Q: The target is an RNA-binding protein from Oscillospiraceae, or possibly one domain of it: MAKKKEEAKALLYKGRQLVKRGNVIIYGDACDKYYLRMTILKTKMVEDVEVATYIYIELISSADDKTVKKAERQDMYEALDIGGFWLEEALGAN

The starting binder is a nanobody: QVQLVESGGGSVQAGGSLRLSCAASGSTLSIFRMGWFRQAPGKEREGVAALDRLLGTTYYANSVKGRFTVSLDNAKNTVYLQMNSLKPEDTALYYCAAGSLFTRYPLLPEKYDYWGQGTQVTVSA

Co-folded model of the target and the binder:
């Protein structure tokens, strides 16, 4: 009997690809100049639901995969808001 | 555009179980949250259960916790609501809803963009 690993499904958030694999979420496209990486580092149970409570956020240059901005947040909604703002700002500059 | 089709409603005696299904079609990759809502005659539509497609997080109204379970089959783009230990006060028209927002307010109907036609659930004493 084989265990089937669930594949992360690509979603489109505000027109950009958002993919979760394990505890890592990639937002954007590596073919663009920048993409966002969010890493869920801590969770806790809230009313029997596992909730992300510490997220490391990185704006990454696709040319060399170097982190050009980083932050930490305790709320996934805030992490995506801030990271999304970084990504749009970075991709709006030519 | 997203279309939502509910099924599985019906009549059952108190203590019984029903399973609702909601199949989504169209631009489903933009759906971040799917939820179940209900409306009894003379009452406002209220959130019952919801599921975040990115994180897998589930949310429940206090009145249904421990009795209802929301789940998702990503391969079929179908969300389910398993309703156990049904009570007459669960009688309502049940709606499936889908939203494209990543929001902290999963049981507020105004946070959802797409709605099904509804399926009736009737629980007799």
């Amino acid at each position: 009997m084989a265990k089937k690993k669930e594949e992360a499904k690509a979603l489109l958030y505000k027109g950009r690809q958002l993919v979760k694999r394990g505890n890592v979420i990639i937002y954007g496209d590596a073919c663009d100049k920048y993409y966002l990486r969010m890493t869920i580092l801590k969770t806790k149970m809230v009313e029997d639901v596992e909730v992300a409570t510490y997220i490391y956020i990185e704006l990454i240059s696709s040319a060399d995969d170097k982190t050009v901005k980083k932050a930490e947040r305790q709320d996934m909604y805030e992490a995506l808001d801030i990271g999304g703002f970084w990504l749009e700002e970075a991709l709006g500059a030519n | 555009q997203v279309q939502l089709v509910e099924s599985g409603g019906g009549s059952v005696q108190a203590g019984g179980s029903l399973r609702l299904s909601c199949a989504a079609s169209g631009s489903t990759l933009s759906i971040f949250r799917m939820g179940w809502f209900r409306q009894a005659p003379g009452k406002e539509r209220e959130g019952v259960a919801a599921l975040d497609r990115l994180l897998g997080t589930t949310y429940y109204a206090n009145s249904v916790k421990g009795r209802f379970t929301v789940s998702l089959d990503n391969a079929k783009n179908t969300v389910y609501l398993q309703m156990n230990s049904l009570k007459p006060e669960d009688t309502a028209l049940y709606y499936c809803a889908a939203g494209s927002l990543f929001t902290r307010y999963p049981l507020l109907p105004e946070k959802y963009d797409y709605w099904g036609q509804g399926t009736q659930v009737t629980v007799s004493a």

Where do they meet?

A: Numbering sequentially along each chain, the nanobody covers target strand residues including K9, L11, L12, Y13 and L18, plus M76, Y77 and L80 on a helix and D75 in a loop. Every structure and outcome here is a computed prediction, with no lab measurement behind it. Each trial mutates the binder and is compared with the best design so far, the reference.

Q: What happens in trial 1, with L29P, F102V and T103S?

A: L29 makes a backbone hydrogen bond with target L12, F102 rests against target Y13, M76, Y77 and L80, and T103 grazes Y77. The variant comes out behind in the prediction, with no reliable binding pose. Proline lacks a backbone NH and valine has little reach, so either could be responsible.

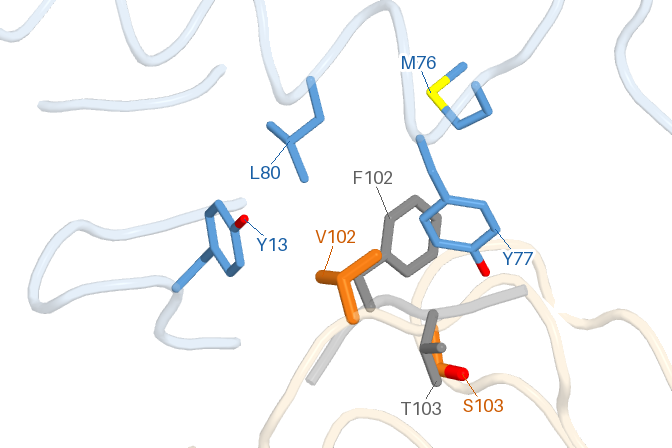
F102V and T103S near target Y13, M76, Y77 and L80, with old side chains gray, new ones orange and target residues blue. Only one of the repeated predictions is pictured each time, with dashes for its possible hydrogen bonds; some don't hold up in repeat predictions, and the text doesn't count them.

Q: Trial 2 combines R53F, L54V, L55W and F102Y. What do those positions touch?

A: Besides F102's patch, R53 lies on target L11 near the like-charged K9, L54 on L18, and L55 on K20 and M76. The set is predicted to be harmful, and its placement is uncertain. The bulkier rings may crowd the interface.

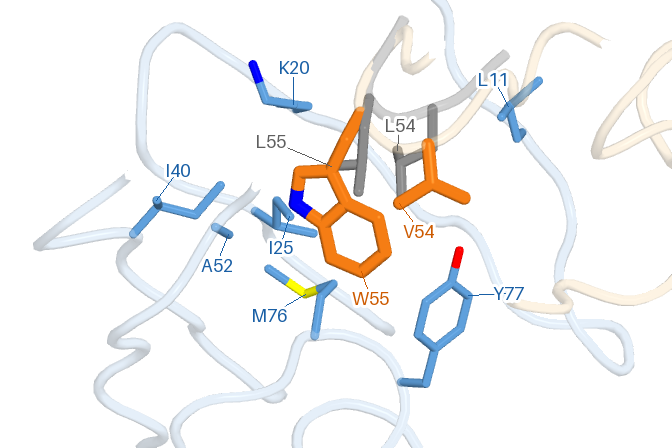
L55W and L54V, overlaid on the reference pose, near target K20, I25, M76 and Y77.

Q: And trial 3, with R53Q, Y59V and R104N?

A: R53 sits by target K9, Y59 hydrogen-bonds to target Y77, and R104 leans on Y77 while forming a salt bridge with D75. This design falls behind, without a dependable pose. Losing two polar links may outweigh any relief of charge repulsion.

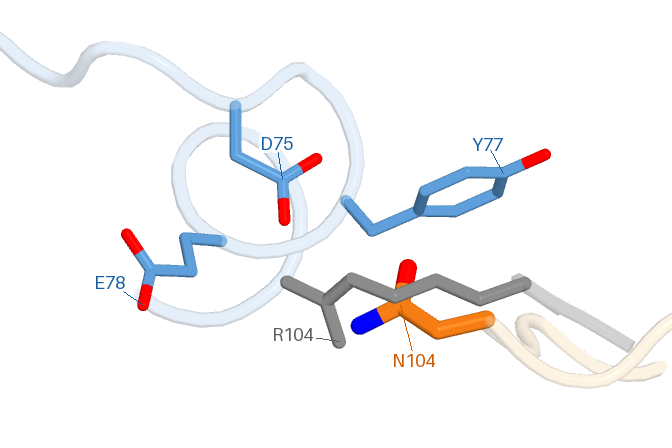
R104N beside target D75, Y77 and E78.

Q: Trial 4 brings S30G, F102G and R104T. How does it fare?

A: S30 brushes target L12, while F102 and R104 hold CDR3 against the helix. The prediction puts it behind and finds no clear pose. Stripping away both a ring and a charge probably leaves that loop little grip.

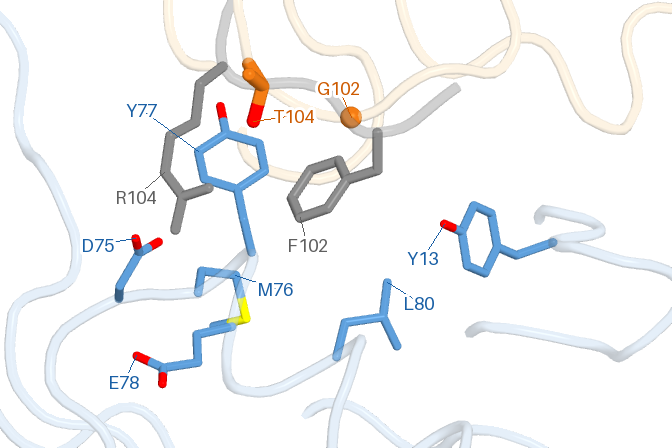
F102G and R104T, overlaid on the reference pose, near target Y13, D75, Y77 and L80.

Q: What about L29Y, F32N, R33G and L54F in trial 5?

A: L29 pairs with target L12, F32 covers L11, Y13 and L18, R33 has no lasting contact, and L54 touches L18. The variant comes out far ahead in the prediction and becomes the reference. Y29 keeps the backbone bond, N32 touches only L11, and G33 makes no steady contact. F54 spreads across target K9, A10, L11, L18, V19, K20 and I25. Its ring plausibly fills this largely nonpolar patch better than leucine, though the four mutations share the credit.

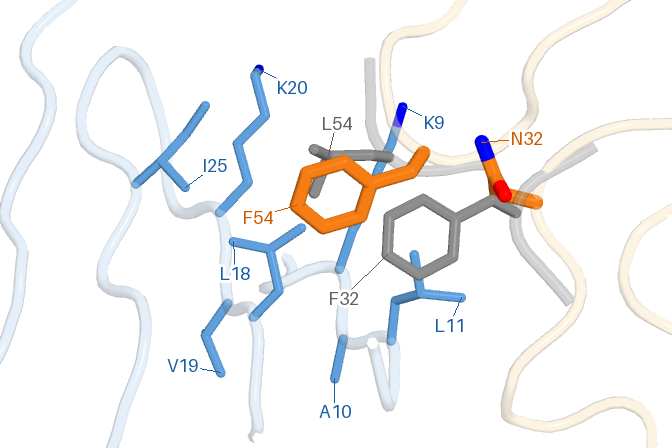
L54F and F32N among target K9, L11, L18, K20 and I25.

Q: Trial 6 makes N32L, F102L and R104F. What is at stake?

A: N32 touches target L11, F102 now spans L11, Y13, L18, Y77 and L80, and R104 pairs with D75. The combination is predicted to be very harmful, with no trustworthy pose. The lost ring at 102 and charge at 104 are likely causes.

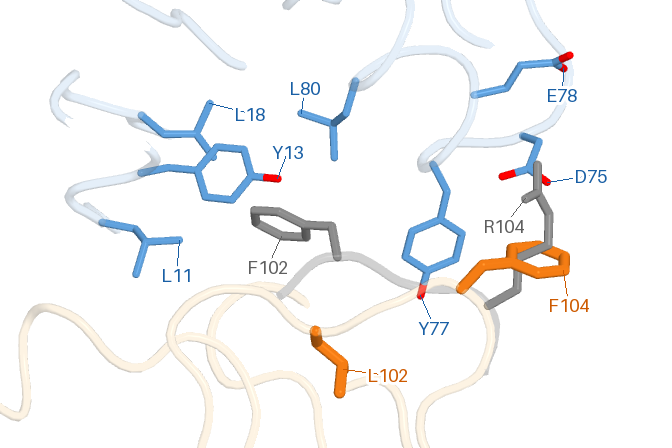
R104F and F102L, overlaid on the reference pose, near target Y13, D75, Y77 and L80.

Q: What do Y59M and R104M do in trial 7?

A: They replace the hydrogen bond partner of target Y77 and the salt bridge partner of D75. The result lands behind the reference. M104 still lies against Y77, but M59 loses steady contact, suggesting that nonpolar bulk cannot replace these polar links.

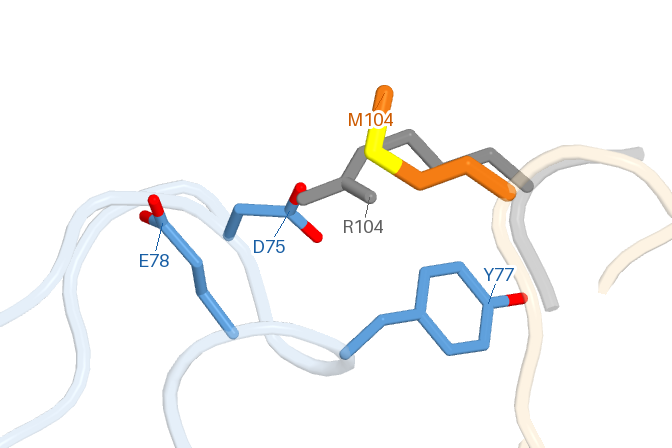
R104M beside target D75, Y77 and E78.

Q: How about trial 8, with Y29V, S30T, F54L and T103R?

A: Y29 and S30 rest on target L12, F54 fills its strand patch, and T103 skims Y77. The design drops far behind, and its pose is unresolved. Returning to leucine at 54 may underfill the patch, though the other mutations could contribute.

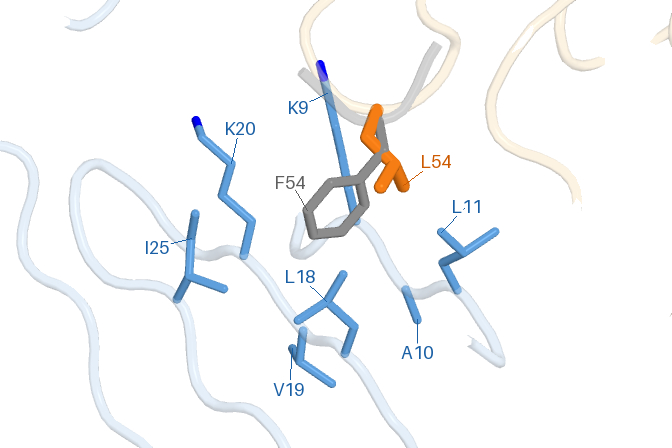
F54L, overlaid on the reference pose, among target K9, L11, L18, K20 and I25.

Q: Trial 9 has S30G, T58V, Y59F and T103D. What follows?

A: S30 contacts target L12, T58 contacts V49, Y59 bonds to Y77, and T103 just reaches it. The predicted harm is large, and no convincing pose emerges. Losing Y59's hydroxyl may matter, as may adding a negative charge near target D75.

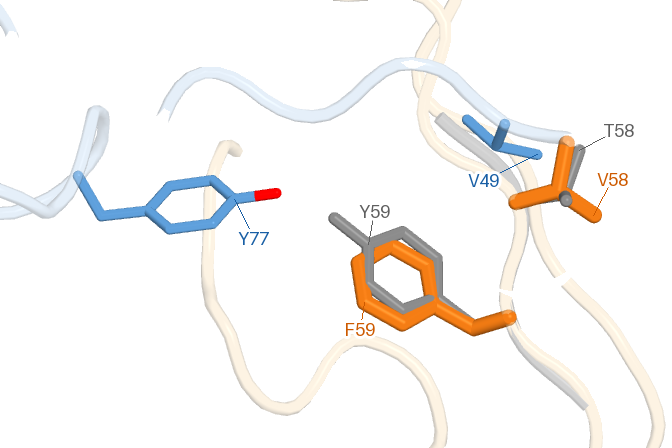
T58V and Y59F, overlaid on the reference pose, near target V49 and Y77.

Q: And S100F, F102P and R104K in trial 10?

A: S100 lightly touches target L12 and Y13, F102 bridges strand and helix, and R104 pairs with D75. This variant comes out far behind, with no settled pose. Lysine keeps the charge, but proline removes the ring and may distort CDR3.

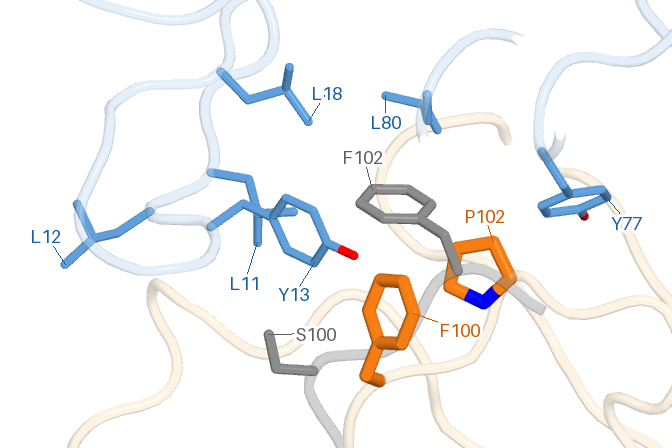
F102P and S100F, overlaid on the reference pose, near target L12, Y13, Y77 and L80.

Q: Trial 11 makes G56D and T57L. What changes?

A: G56 grazes target V49 and T57 rests on it. The pair is predicted to be helpful and joins the reference. D56 forms a salt bridge with target K9, L57 meets V51, and binder R53 gains a backbone hydrogen bond to K9. Complementing the lysine's charge is a plausible reason, though neither mutation appears alone.

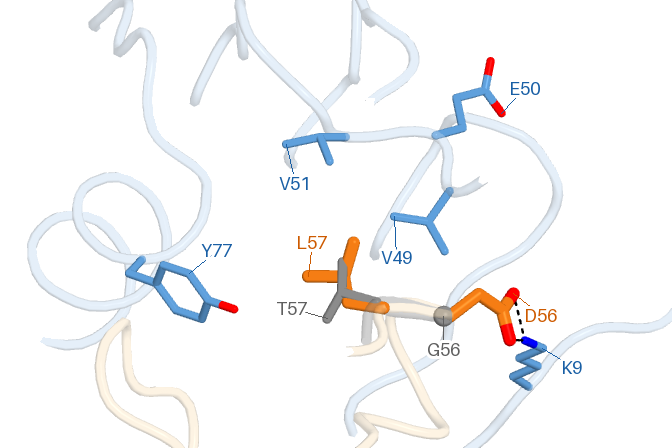
T57L and G56D near target K9, V49, V51 and Y77.

Q: What of trial 12, with N32L, L101S and P106L?

A: N32 touches target L11, while L101 and P106 have no persistent contacts. The design comes out ahead and becomes the reference. L32 settles on target Y13, and binder D52 gains a hydrogen bond to Y77, although contacts with target E47, V49 and V51 are lost. S101 and L106 still make no steady contact, so any effect is presumably indirect. N32L also appears in trial 6, which suggests its companions there caused that loss.

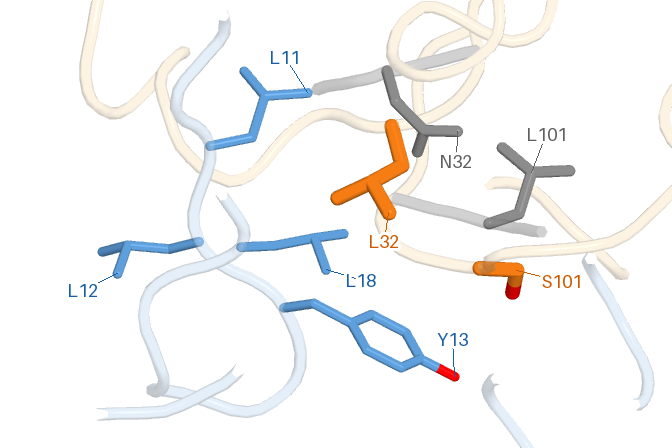
N32L and L101S near target L11, L12, Y13 and L18.

Q: Trial 13 pairs L55V with Y59F. How does that go?

A: L55 lies against target M76 and Y77, and Y59 bonds to Y77. The prediction rates the pair harmful. Both replacements only graze the target, probably because valine is too short and phenylalanine lacks the hydroxyl.

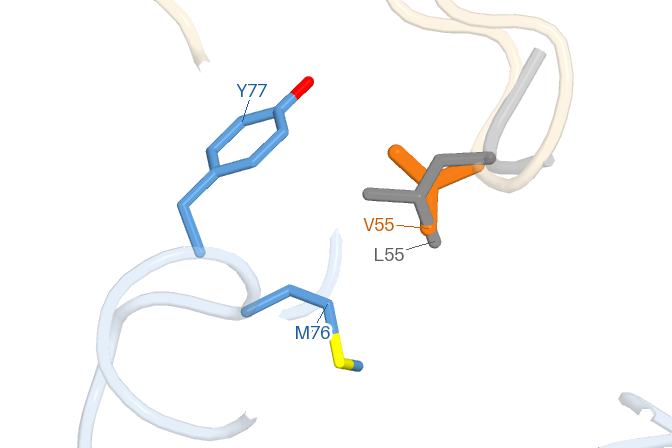
L55V beside target M76 and Y77.

Q: And R53K, D56E and R104T in trial 14?

A: R53 touches target L11 and bonds to K9 through the backbone, D56 pairs with K9, and R104 with D75. The variant trails far behind, with no reliable pose. Threonine cannot form the salt bridge, and the two charge-preserving swaps may disturb the geometry around K9.

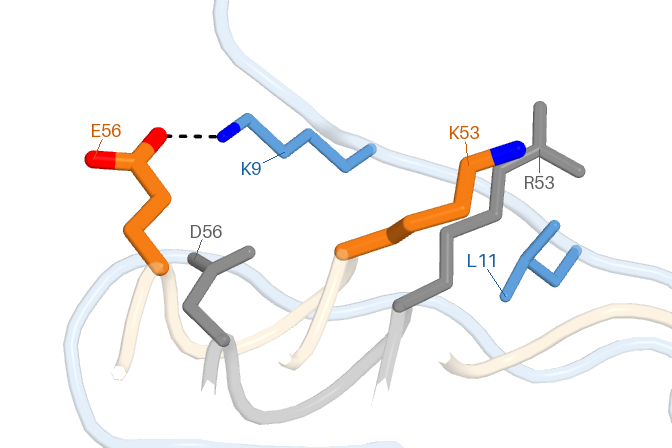
D56E and R53K near target K9 and L11.

Q: What happens with Y29L and L32S in trial 15?

A: Y29 lies on target L12 and L32 on Y13. Together the mutations are predicted to be very harmful. L29 keeps the backbone bond and side-chain contact, but S32 scarcely reaches L11, and binder R53 loses its contact there. Reduced nonpolar cover may contribute, though the contacts don't fully explain so large a drop.

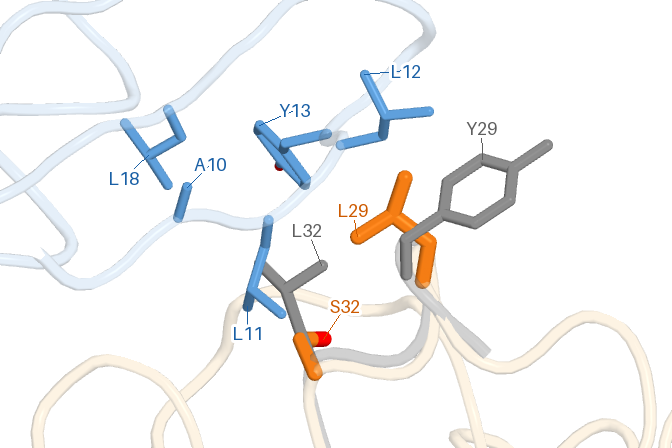
Y29L and L32S near target L11, L12, Y13 and L18.

Q: What about F54E and T103F in trial 16?

A: F54 occupies its strand patch, with a backbone bond to target K9, while T103 brushes Y77. The design comes out far behind, lacking a credible pose. Pushing a charge against target L11, L18 and I25 is probably costly, despite the nearby lysines.

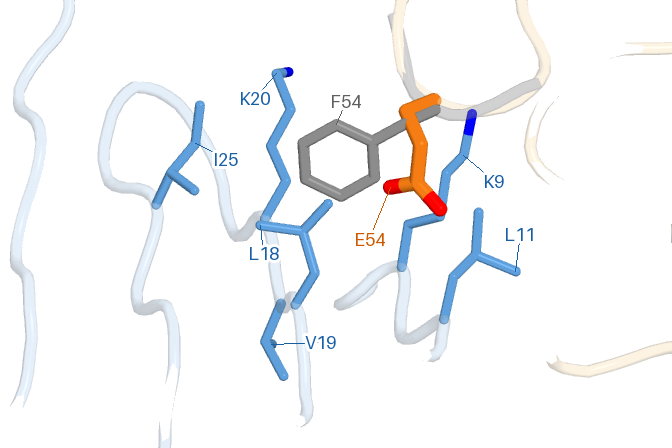
F54E, overlaid on the reference pose, among target K9, L11, L18, K20 and I25.

Q: Which design is best overall?

A: The one from trial 12, far ahead of the start and with a confidently predicted interface. It carries L29Y, F32L, R33G, L54F, G56D, T57L, L101S and P106L: QVQLVESGGGSVQAGGSLRLSCAASGSTYSILGMGWFRQAPGKEREGVAALDRFLDLTYYANSVKGRFTVSLDNAKNTVYLQMNSLKPEDTALYYCAAGSSFTRYLLLPEKYDYWGQGTQVTVSA

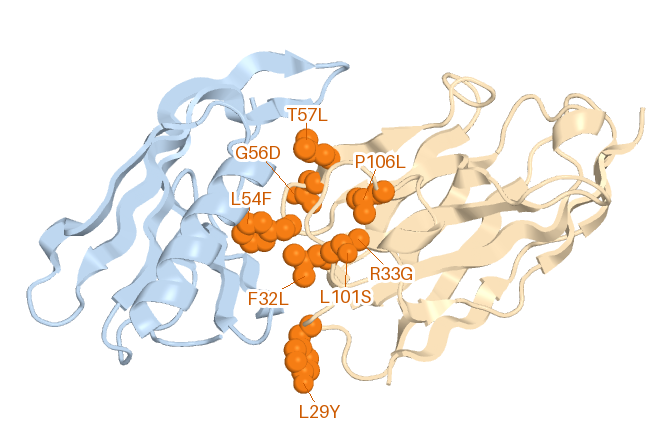
The final complex, target pale blue and binder pale orange, with side chains that differ from the start as orange spheres.

Q: What does this target want from a binder?

A: The predictions favor phenylalanine at binder position 54, on target L11, L18 and I25, and at 102, against Y13 and the helix. They favor Y29 paired with target L12, and leucines at 32, 55 and 57 covering Y13, M76 and Y77. Polar links complete the fit: binder D56 to target K9, R104 to D75, and D52 and Y59 to Y77.

They disfavor shrinking the nonpolar side chains, putting a charge at 54, and removing Y59's hydroxyl or R104's charge. Since every trial combines mutations, each single-position preference remains an inference.